Fitting a helical minibinder to SlyA

How does a small protein hold a surface that is greasy in one place and acidic in another? The site here, on the transcriptional regulator SlyA from Alphaproteobacteria, combines helices bearing leucine, valine and phenylalanine with a tail in which isoleucines alternate with aspartates. A binder has to cover the hydrocarbon while leaving the charges with water or a suitable partner. Every structure and binding outcome below is predicted, and none is measured.

The target sequence: MDGQVLKTPGHLVSLAARAFARLNEACLGPLGFGVGHLPVLVALENGVASTQRDLARFAKVEQPPMAQMLARMERDGLITRTRDPLDGRSSRIVLTPAARERLPQASASLFEGNREAMAGFSEEEQRKLVELLSRLIDNLDRLSCAEPDAGVTDIDIDIDE

The starting binder, 82 residues in three helices: SVAEAFAAQLQILAQIMSNSPEGQRIYQEAEQMFERILKRAEAREERAESEEERERIERRAQRQLRRLFRRALRAYFRHSSQ

Predicted starting complex, target first:
């Protein structure tokens, strides 16, 4: 029960991950968002999904908790529902102007919070930390990879026009 | 700047996609491609001879970043629809 057990890399990474999760919630709270809202907000902004079913699939959330989340977001003025013109039995979910305005602020707030978490680190220390964590992640991926991923070629774009 | 837009967008993707090994792989692919866009924009800005040319380079890089961001989200959705 030595305090040194708490300083293993695996344990420290776990502690840091939980602390970042708390920080991210604190960064988004003033904007009226939770971290769990981000998949919904981003999918709607980018036209990736627009119905409750598709949003639940995108966010990896079951239908009942997604319905509950969407109802709260609607009460809070983040989304509205409109009738689907192609199918009157379904509704499209649309971001309000307020949510559209706040979404860039969300990314800025998360980015600034991560910068503040590194306060007191030199630039060299930050680069080294990133390097070491990246090597750890690579090792962990090798240990857990059961089959090769062929990559996600459908996100490849022409960098030139 | 393009670098700041890059970092902020990657932070958002990481928050969305960190839930699964497949989401993490899509994030890694997006990160690599964002890095290429950033490197190319920086190289072109070094050779730029006017502020107008620098602004064009930045606008082009930002369009490429937005396009890549959306494609990463669509790839993530396709893997979520299993």
């Amino acid at each position: 029960m030595d305090g040194q057990v708490l300083k293993t890399p695996g344990h420290l990474v776990s502690l840091a991950a939980r602390a970042f999760a708390r920080l991210n919630e604190a960064c988004l709270g003033p904007l009226g968002f939770g971290v769990g809202h981000l998949p919904v907000l981003v999918a709607l902004e980018n036209g990736v999904a627009s119905t409750q079913r598709d949003l639940a699939r995108f966010a990896k959330v079951e239908q009942p908790p997604m319905a509950q989340m969407l109802a709260r977001m609607e009460r809070d003025g983040l989304i509205t529902r409109t009738r689907d013109p192609l199918d009157g039995r379904s509704s499209r979910i649309v971001l309000t102007p307020a949510a559209r305005e706040r979404l860039p602020q969300a990314s800025a707030s998360l980015f600034e919070g991560n910068r503040e978490a590194m306060a007191g680190f030199s630039e060299e220390e930050q680069r080294k930390l990133v390097e070491l964590l990246s090597r750890l992640i690579d090792n962990l991926d090798r240990l857990s990879c059961a089959e090769p991923d062929a990559g996600v070629t459908d996100i490849d774009i022409d960098i030139d026009e | 700047s393009v670098a700041e837009a890059f970092a902020a967008q990657l932070q958002i993707l990481a928050q969305i996609m960190s839930n699964s090994p497949e989401g993490q792989r899509i994030y890694q692919e997006a990160e690599q491609m964002f890095e290429r866009i950033l490197k190319r924009a920086e190289a072109r800005e070094e050779r730029a001879e006017s502020e107008e040319e620098r602004e064009r380079i930045e606008r082009r890089a930002q369009r490429q970043l937005r396009r890549l961001f959306r494609r990463a989200l669509r790839a993530y959705f396709r893997h979520s629809s299993q």

Each design makes several changes to the best binder so far, called the reference, which is initially the starting sequence. Changes always name binder residues, and target residues are identified as such.

Versus the reference, I12V+R70W+R74N is predicted to bind far worse. No reliable binding pose emerges, so there are no new contacts to inspect. Binder I12 had rested on target S107, while both arginines only grazed the area around target N46. A shorter side chain or the lost positive charges could matter, but the cause is unresolved.

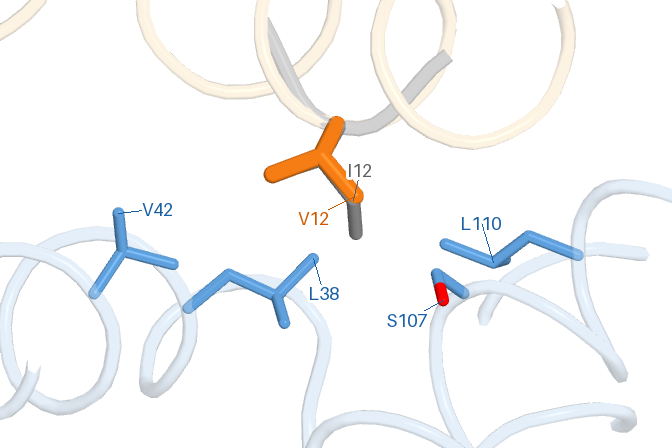
I12V near target L38, V42, S107 and L110, with the variant laid onto the earlier pose, the old side chain gray, the new one orange and target residues blue. In every panel, a dashed line is a polar contact in that particular model; the text counts only contacts that most of the models share.

The next model carries Q15V+I16V+E22H+L73I, which appears to impair binding greatly. Binder V16 gains target L38 but loses V42, and I73 keeps the leucine's partners. Elsewhere, binder F69 also leaves target V42, and Q11 loses its hydrogen bond to the target L110 backbone. These losses may outweigh removing an acid from beside target D149.

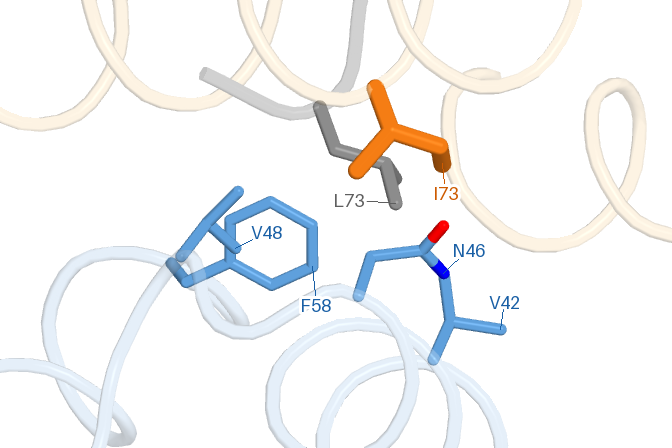
L73I among target V42, N46, V48 and F58.

With Q11Y+E22Q+S80V in place, the target is predicted to be engaged better than by the reference. Binder Y11 still lies against target L110 and N114, trading the glutamine's backbone hydrogen bond for one to target N24. Q22 removes the like-charge pairing with target D149, and V80 settles against target K60, whose long hydrocarbon stem can suit a valine. Any of these could help, and together they form the new reference.

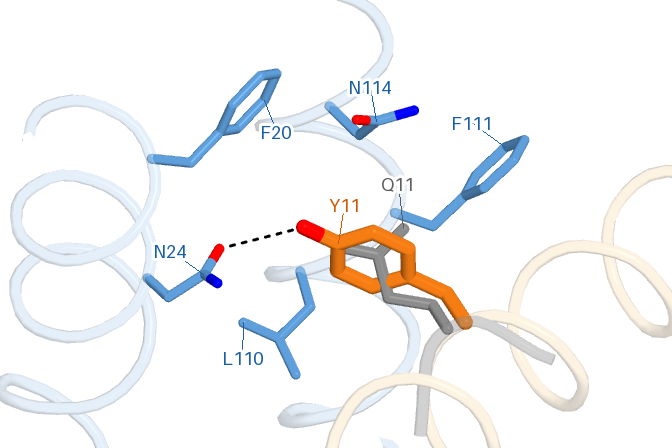
Q11Y with target F20, N24, L110, F111 and N114.

Next comes A8P+I16V+L73A, and the predicted verdict is a gain. Binder P8 adds target A108 to the alanine's contacts with S107 and F111. V16 adds target L38 while keeping P39, V42 and F58, and A73 withdraws from target V42 and F58. Binder Y11 loses its hydrogen bond but reaches target F111. Smaller side chains may let the helices seat differently, since I16V previously accompanied a loss when position 73 stayed bulky. This design becomes the reference.

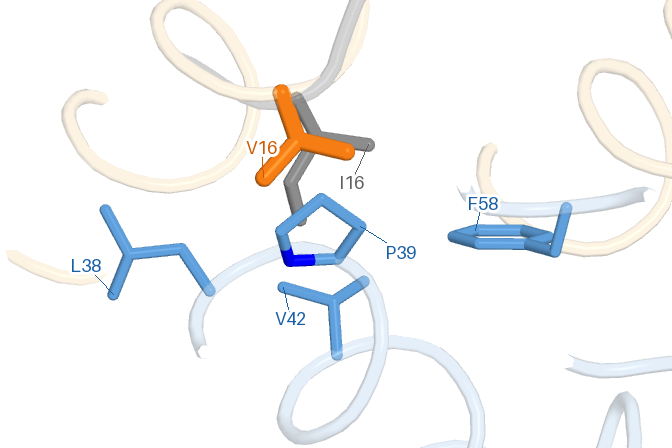
I16V against target L38, P39, V42 and F58.

With A7G+R74D+Y76W in place, predicted binding is far weaker than for the reference. Binder W76 gains a hydrogen bond to the target F58 backbone and reaches K60, but G7 gives up most of the alanine's contact with target F111. Glycine also tends to destabilize helices, and D74 reverses a charge facing an acid-rich target. Either could offset the new bond.

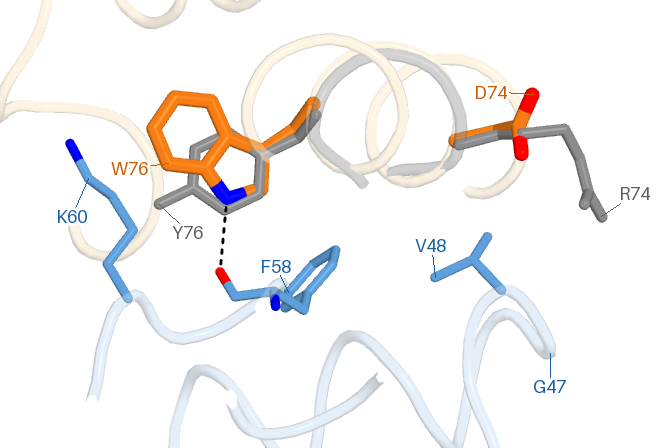
Y76W and R74D near target G47, V48, F58 and K60.

Here's what P8A+V16I+E29K+A73I does in the model: it sharply lowers affinity. Binder A8 loses target A108, and I16 loses target F58, which the enlarged I73 now touches. Binder Y11 comes off target F111, while K29 adds target V152. This largely undoes the previous gain's changes and is consistent with crowding around target F58, though the lysine complicates the comparison.

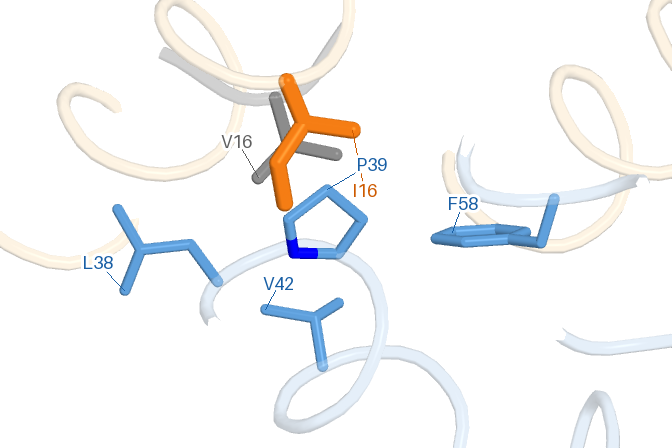
V16I beside target L38, P39, V42 and F58.

Versus the reference, Y11I+Q15N+A72P+Q82I is expected to bind far worse. The prediction finds no dependable pose. Of the replaced binder residues, only Y11 had substantial contacts, with target L110, F111 and N114. Losing that ring is one plausible cause, and another is proline inside the third helix, where it cannot donate the usual backbone hydrogen bond.

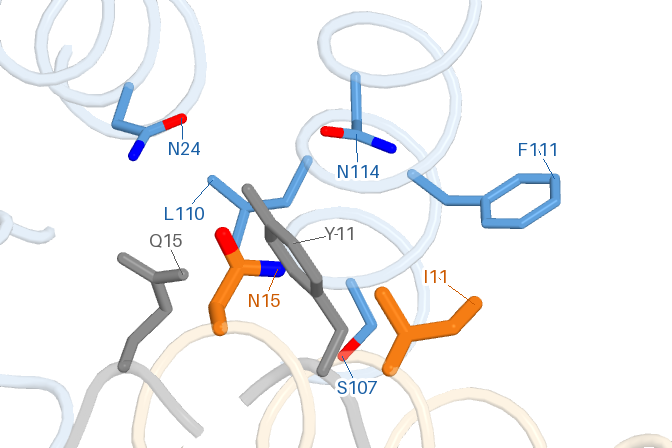
Y11I and Q15N near target N24, L110, F111 and N114.

Modeled next is Q64F+R67Q+A75I, which appears to impair binding. Binder F64 adds target D158 to its neighbors I157 and I159, Q67 stays on target I157, and I75 meets target I155. Yet binder E29 now sits near target D154, acid beside acid. Extra hydrophobic contact may be poor compensation for that repulsion and a lost arginine.

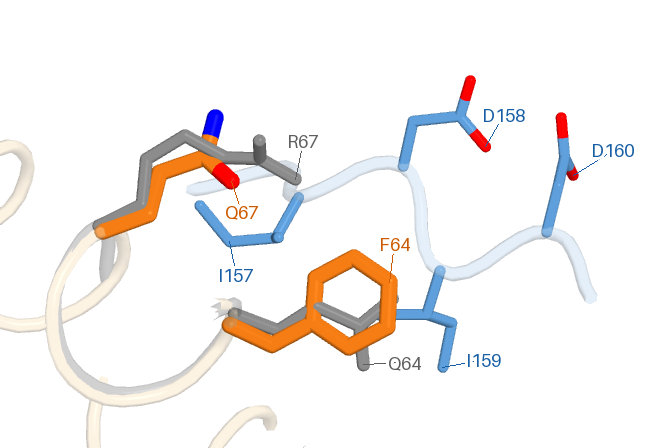
Q64F and R67Q along target I157, D158, I159 and D160.

With V16I+I37M+R67E in place, the modeled target is engaged worse than by the reference. Binder M37 reaches target I157 and I159, and E67 keeps the arginine's contact with target I157. I16 again loses target F58, this time with binder position 73 still small. That repetition suggests valine fits this arrangement better, although the change is not isolated.

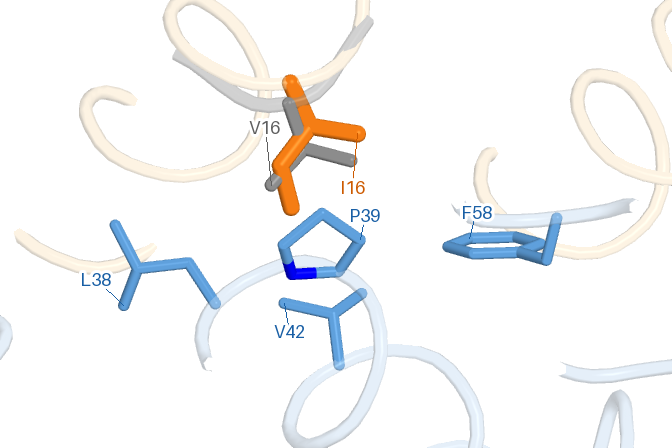
V16I with target L38, P39, V42 and F58.

For P8W+Q64F+R70T, the computed verdict is a large loss. Binder W8 leaves target A108 and F111 for L41, V42 and L103, and the pose shifts. Binder Y11 loses target L110 and F111, and F64 loses target I157. New hydrogen bonds from binder T70 and Q9 to target N46 do not rescue the design. The big indole probably displaces the first helix.

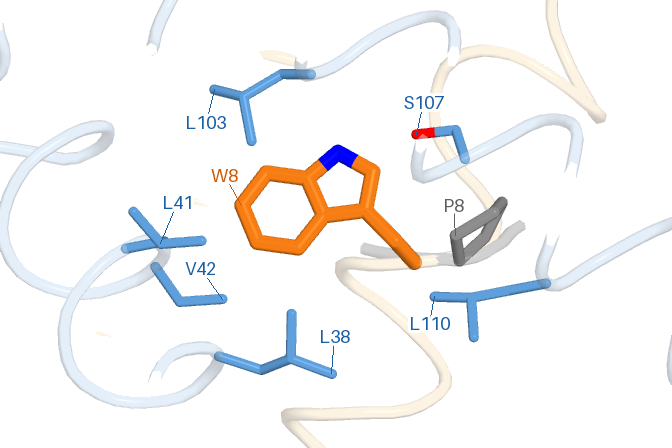
P8W near target L41, V42, L103 and S107, with the old binder laid onto the new pose.

With Q9L+E29H+Q82L in place, binding is predicted to be far weaker than for the reference. All three gain contacts: binder L9 with target S107, L82 with target R57, and H29 with target V152 and D156, including a hydrogen bond to the latter. Binder M33 loses target D156 and V80 loses target F58, but the contacts do not readily explain so large a drop.

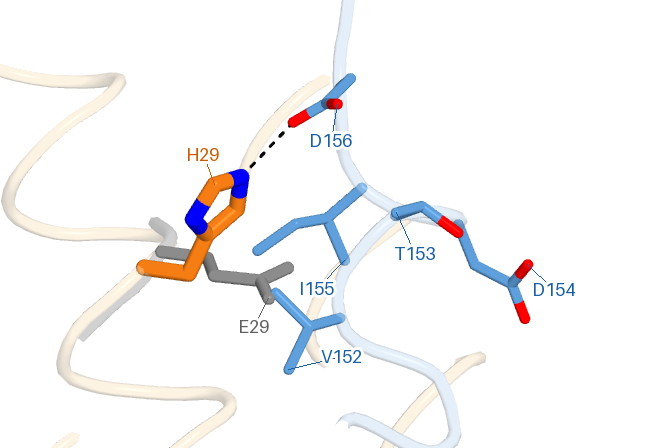
E29H beside target V152, D154, I155 and D156.

Here's what I12M+E29Q+R67E+A75Q is predicted to do: it raises affinity. Flexible binder M12 adds target V42 to L38, S107 and L110. Q29 lies against target D154 and I155 without a negative charge, and Q75 hydrogen bonds to the target T153 backbone. Binder R44 and Q64 also gain bonds to the tail's backbone. E67 stays on target I157, and having appeared in a loss too, it may simply be tolerated. All four changes enter the reference.

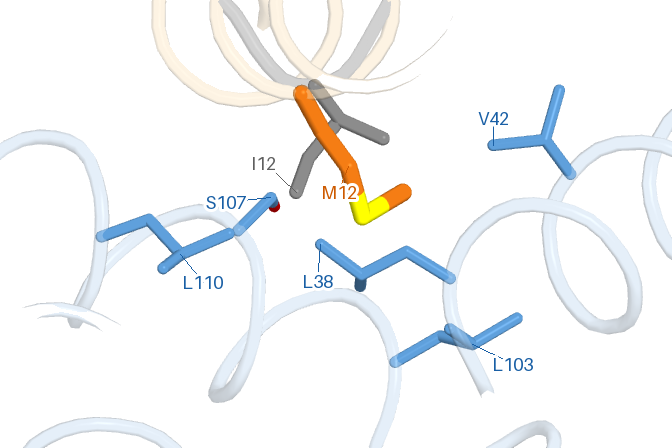
I12M among target L38, V42, L103, S107 and L110.

Versus the reference, Q22D+Q24T+L68Q is predicted to bind worse. Binder D22 loses target V152, Q68 loses target I155 and I157, and T24 gives up a glancing contact with target I137. Binder I26 and Q29 also release parts of the tail. A likely reading is that the tail's isoleucines need a hydrophobic bed, and that an added acid suits its aspartates poorly.

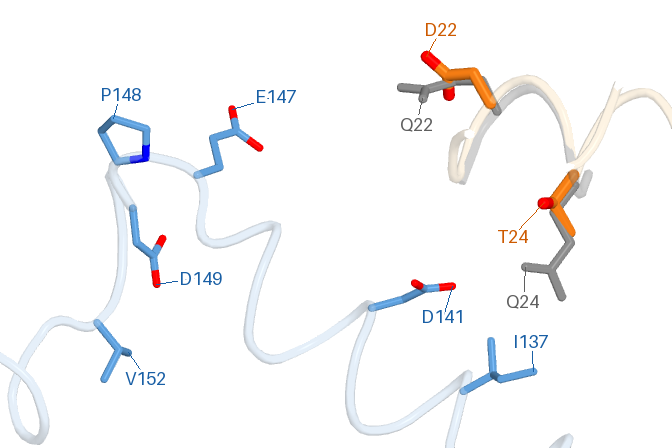
Q22D and Q24T near target I137, D141, D149 and V152.

The model of Y11L+R60L+A73Y+F77L points to impaired binding. Binder L11 keeps the tyrosine's partners and Y73 reaches target V42 and F58, but L77 loses target D54. L60 drops the arginine's hydrogen bond to the target E161 backbone, and binder R40 and R44 lose their links to target D160. The end of the tail appears to lose its polar anchors.

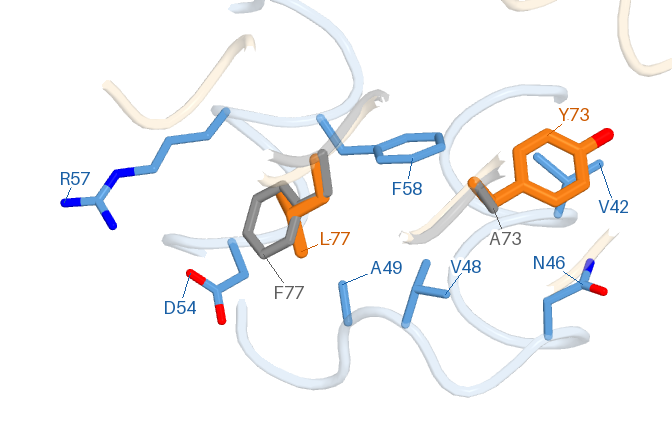
A73Y and F77L near target V42, N46, V48, D54 and F58.

With I26V+R70Y+V80A in place, the target is expected to be engaged far worse than by the reference. No trustworthy pose is found. Binder I26 had covered target V152, and V80 had covered target F58 and K60, so shortening them could weaken separate patches. Every replacement of binder R70 has accompanied a large loss, though never as the only change.

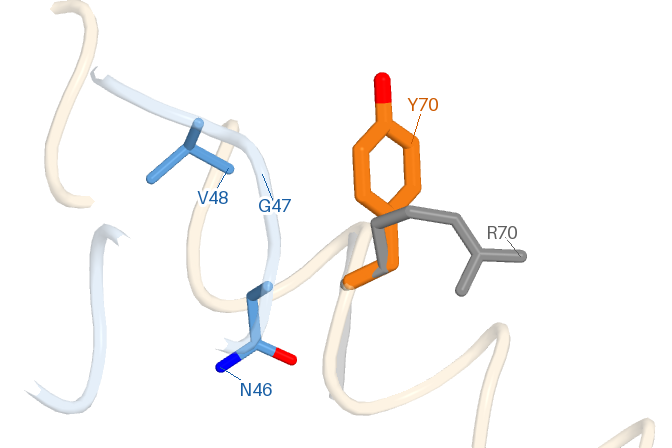
R70Y near target N46, G47 and V48, with the variant laid onto the earlier pose.

For Q9M+M33L+E67P+A73S, the predicted verdict is a loss. Binder S73 adds a hydrogen bond to target N46, and M9 remains marginal. L33 trades target D156 and I157 for I155 and I159, P67 nearly leaves target I157, and binder I26, I37 and R40 lose packing against the tail. The mid-helix proline may distort the surface that holds it.

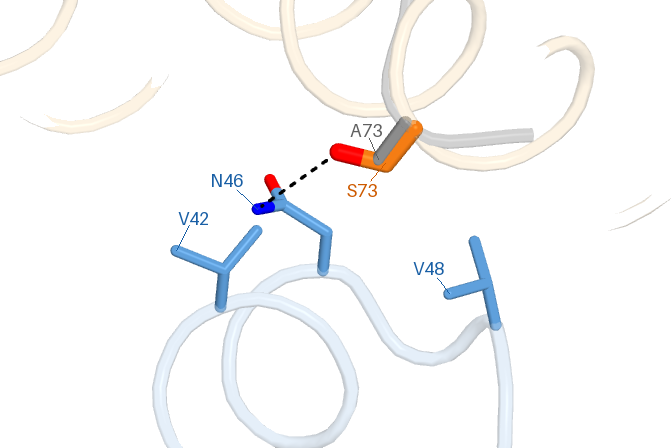
A73S beside target V42, N46 and V48.

The best design overall combines Q11Y+E22Q+S80V, A8P+I16V+L73A and I12M+E29Q+R67E+A75Q. It is predicted to bind far better than the start, with a confidently modeled interface.

Its sequence: SVAEAFAPQLYMLAQVMSNSPQGQRIYQQAEQMFERILKRAEAREERAESEEERERIERRAQRQLRELFRRAARQYFRHVSQ

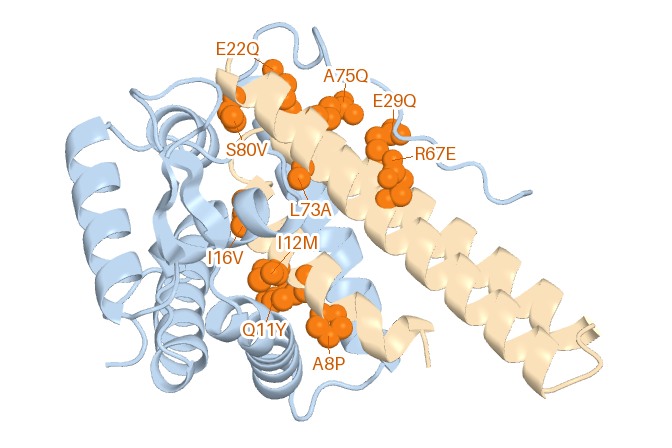
The final complex, with the target pale blue, the binder pale orange and side chains that differ from the start as orange spheres.

On the target's helices, the predictions favor close hydrophobic fit over bulk. Binder A7, P8 and Y11 cover target F111, M12 spans target L38 to L110, and V16 meets target P39, V42 and F58. A small binder A73 sits by target N46 and V48, while aromatic Y76 and F77, with V80, gather around target F58.

Along the tail, they favor hydrophobic binder residues at 26, 33, 37 and 68 for target V152, I155 and I157, and neutral glutamines at 22 and 29. Binder R44, R60, Q64, R71 and Q75 hydrogen bond to the tail's backbone, and R40 pairs with target D160.

They disfavor large side chains at binder positions 8 and 73, acids at 22 and 29, prolines within the third helix, and replacing R70 or R74. Because the changes always come in groups, these preferences remain inferences, and an added contact alone is a poor guide to predicted binding.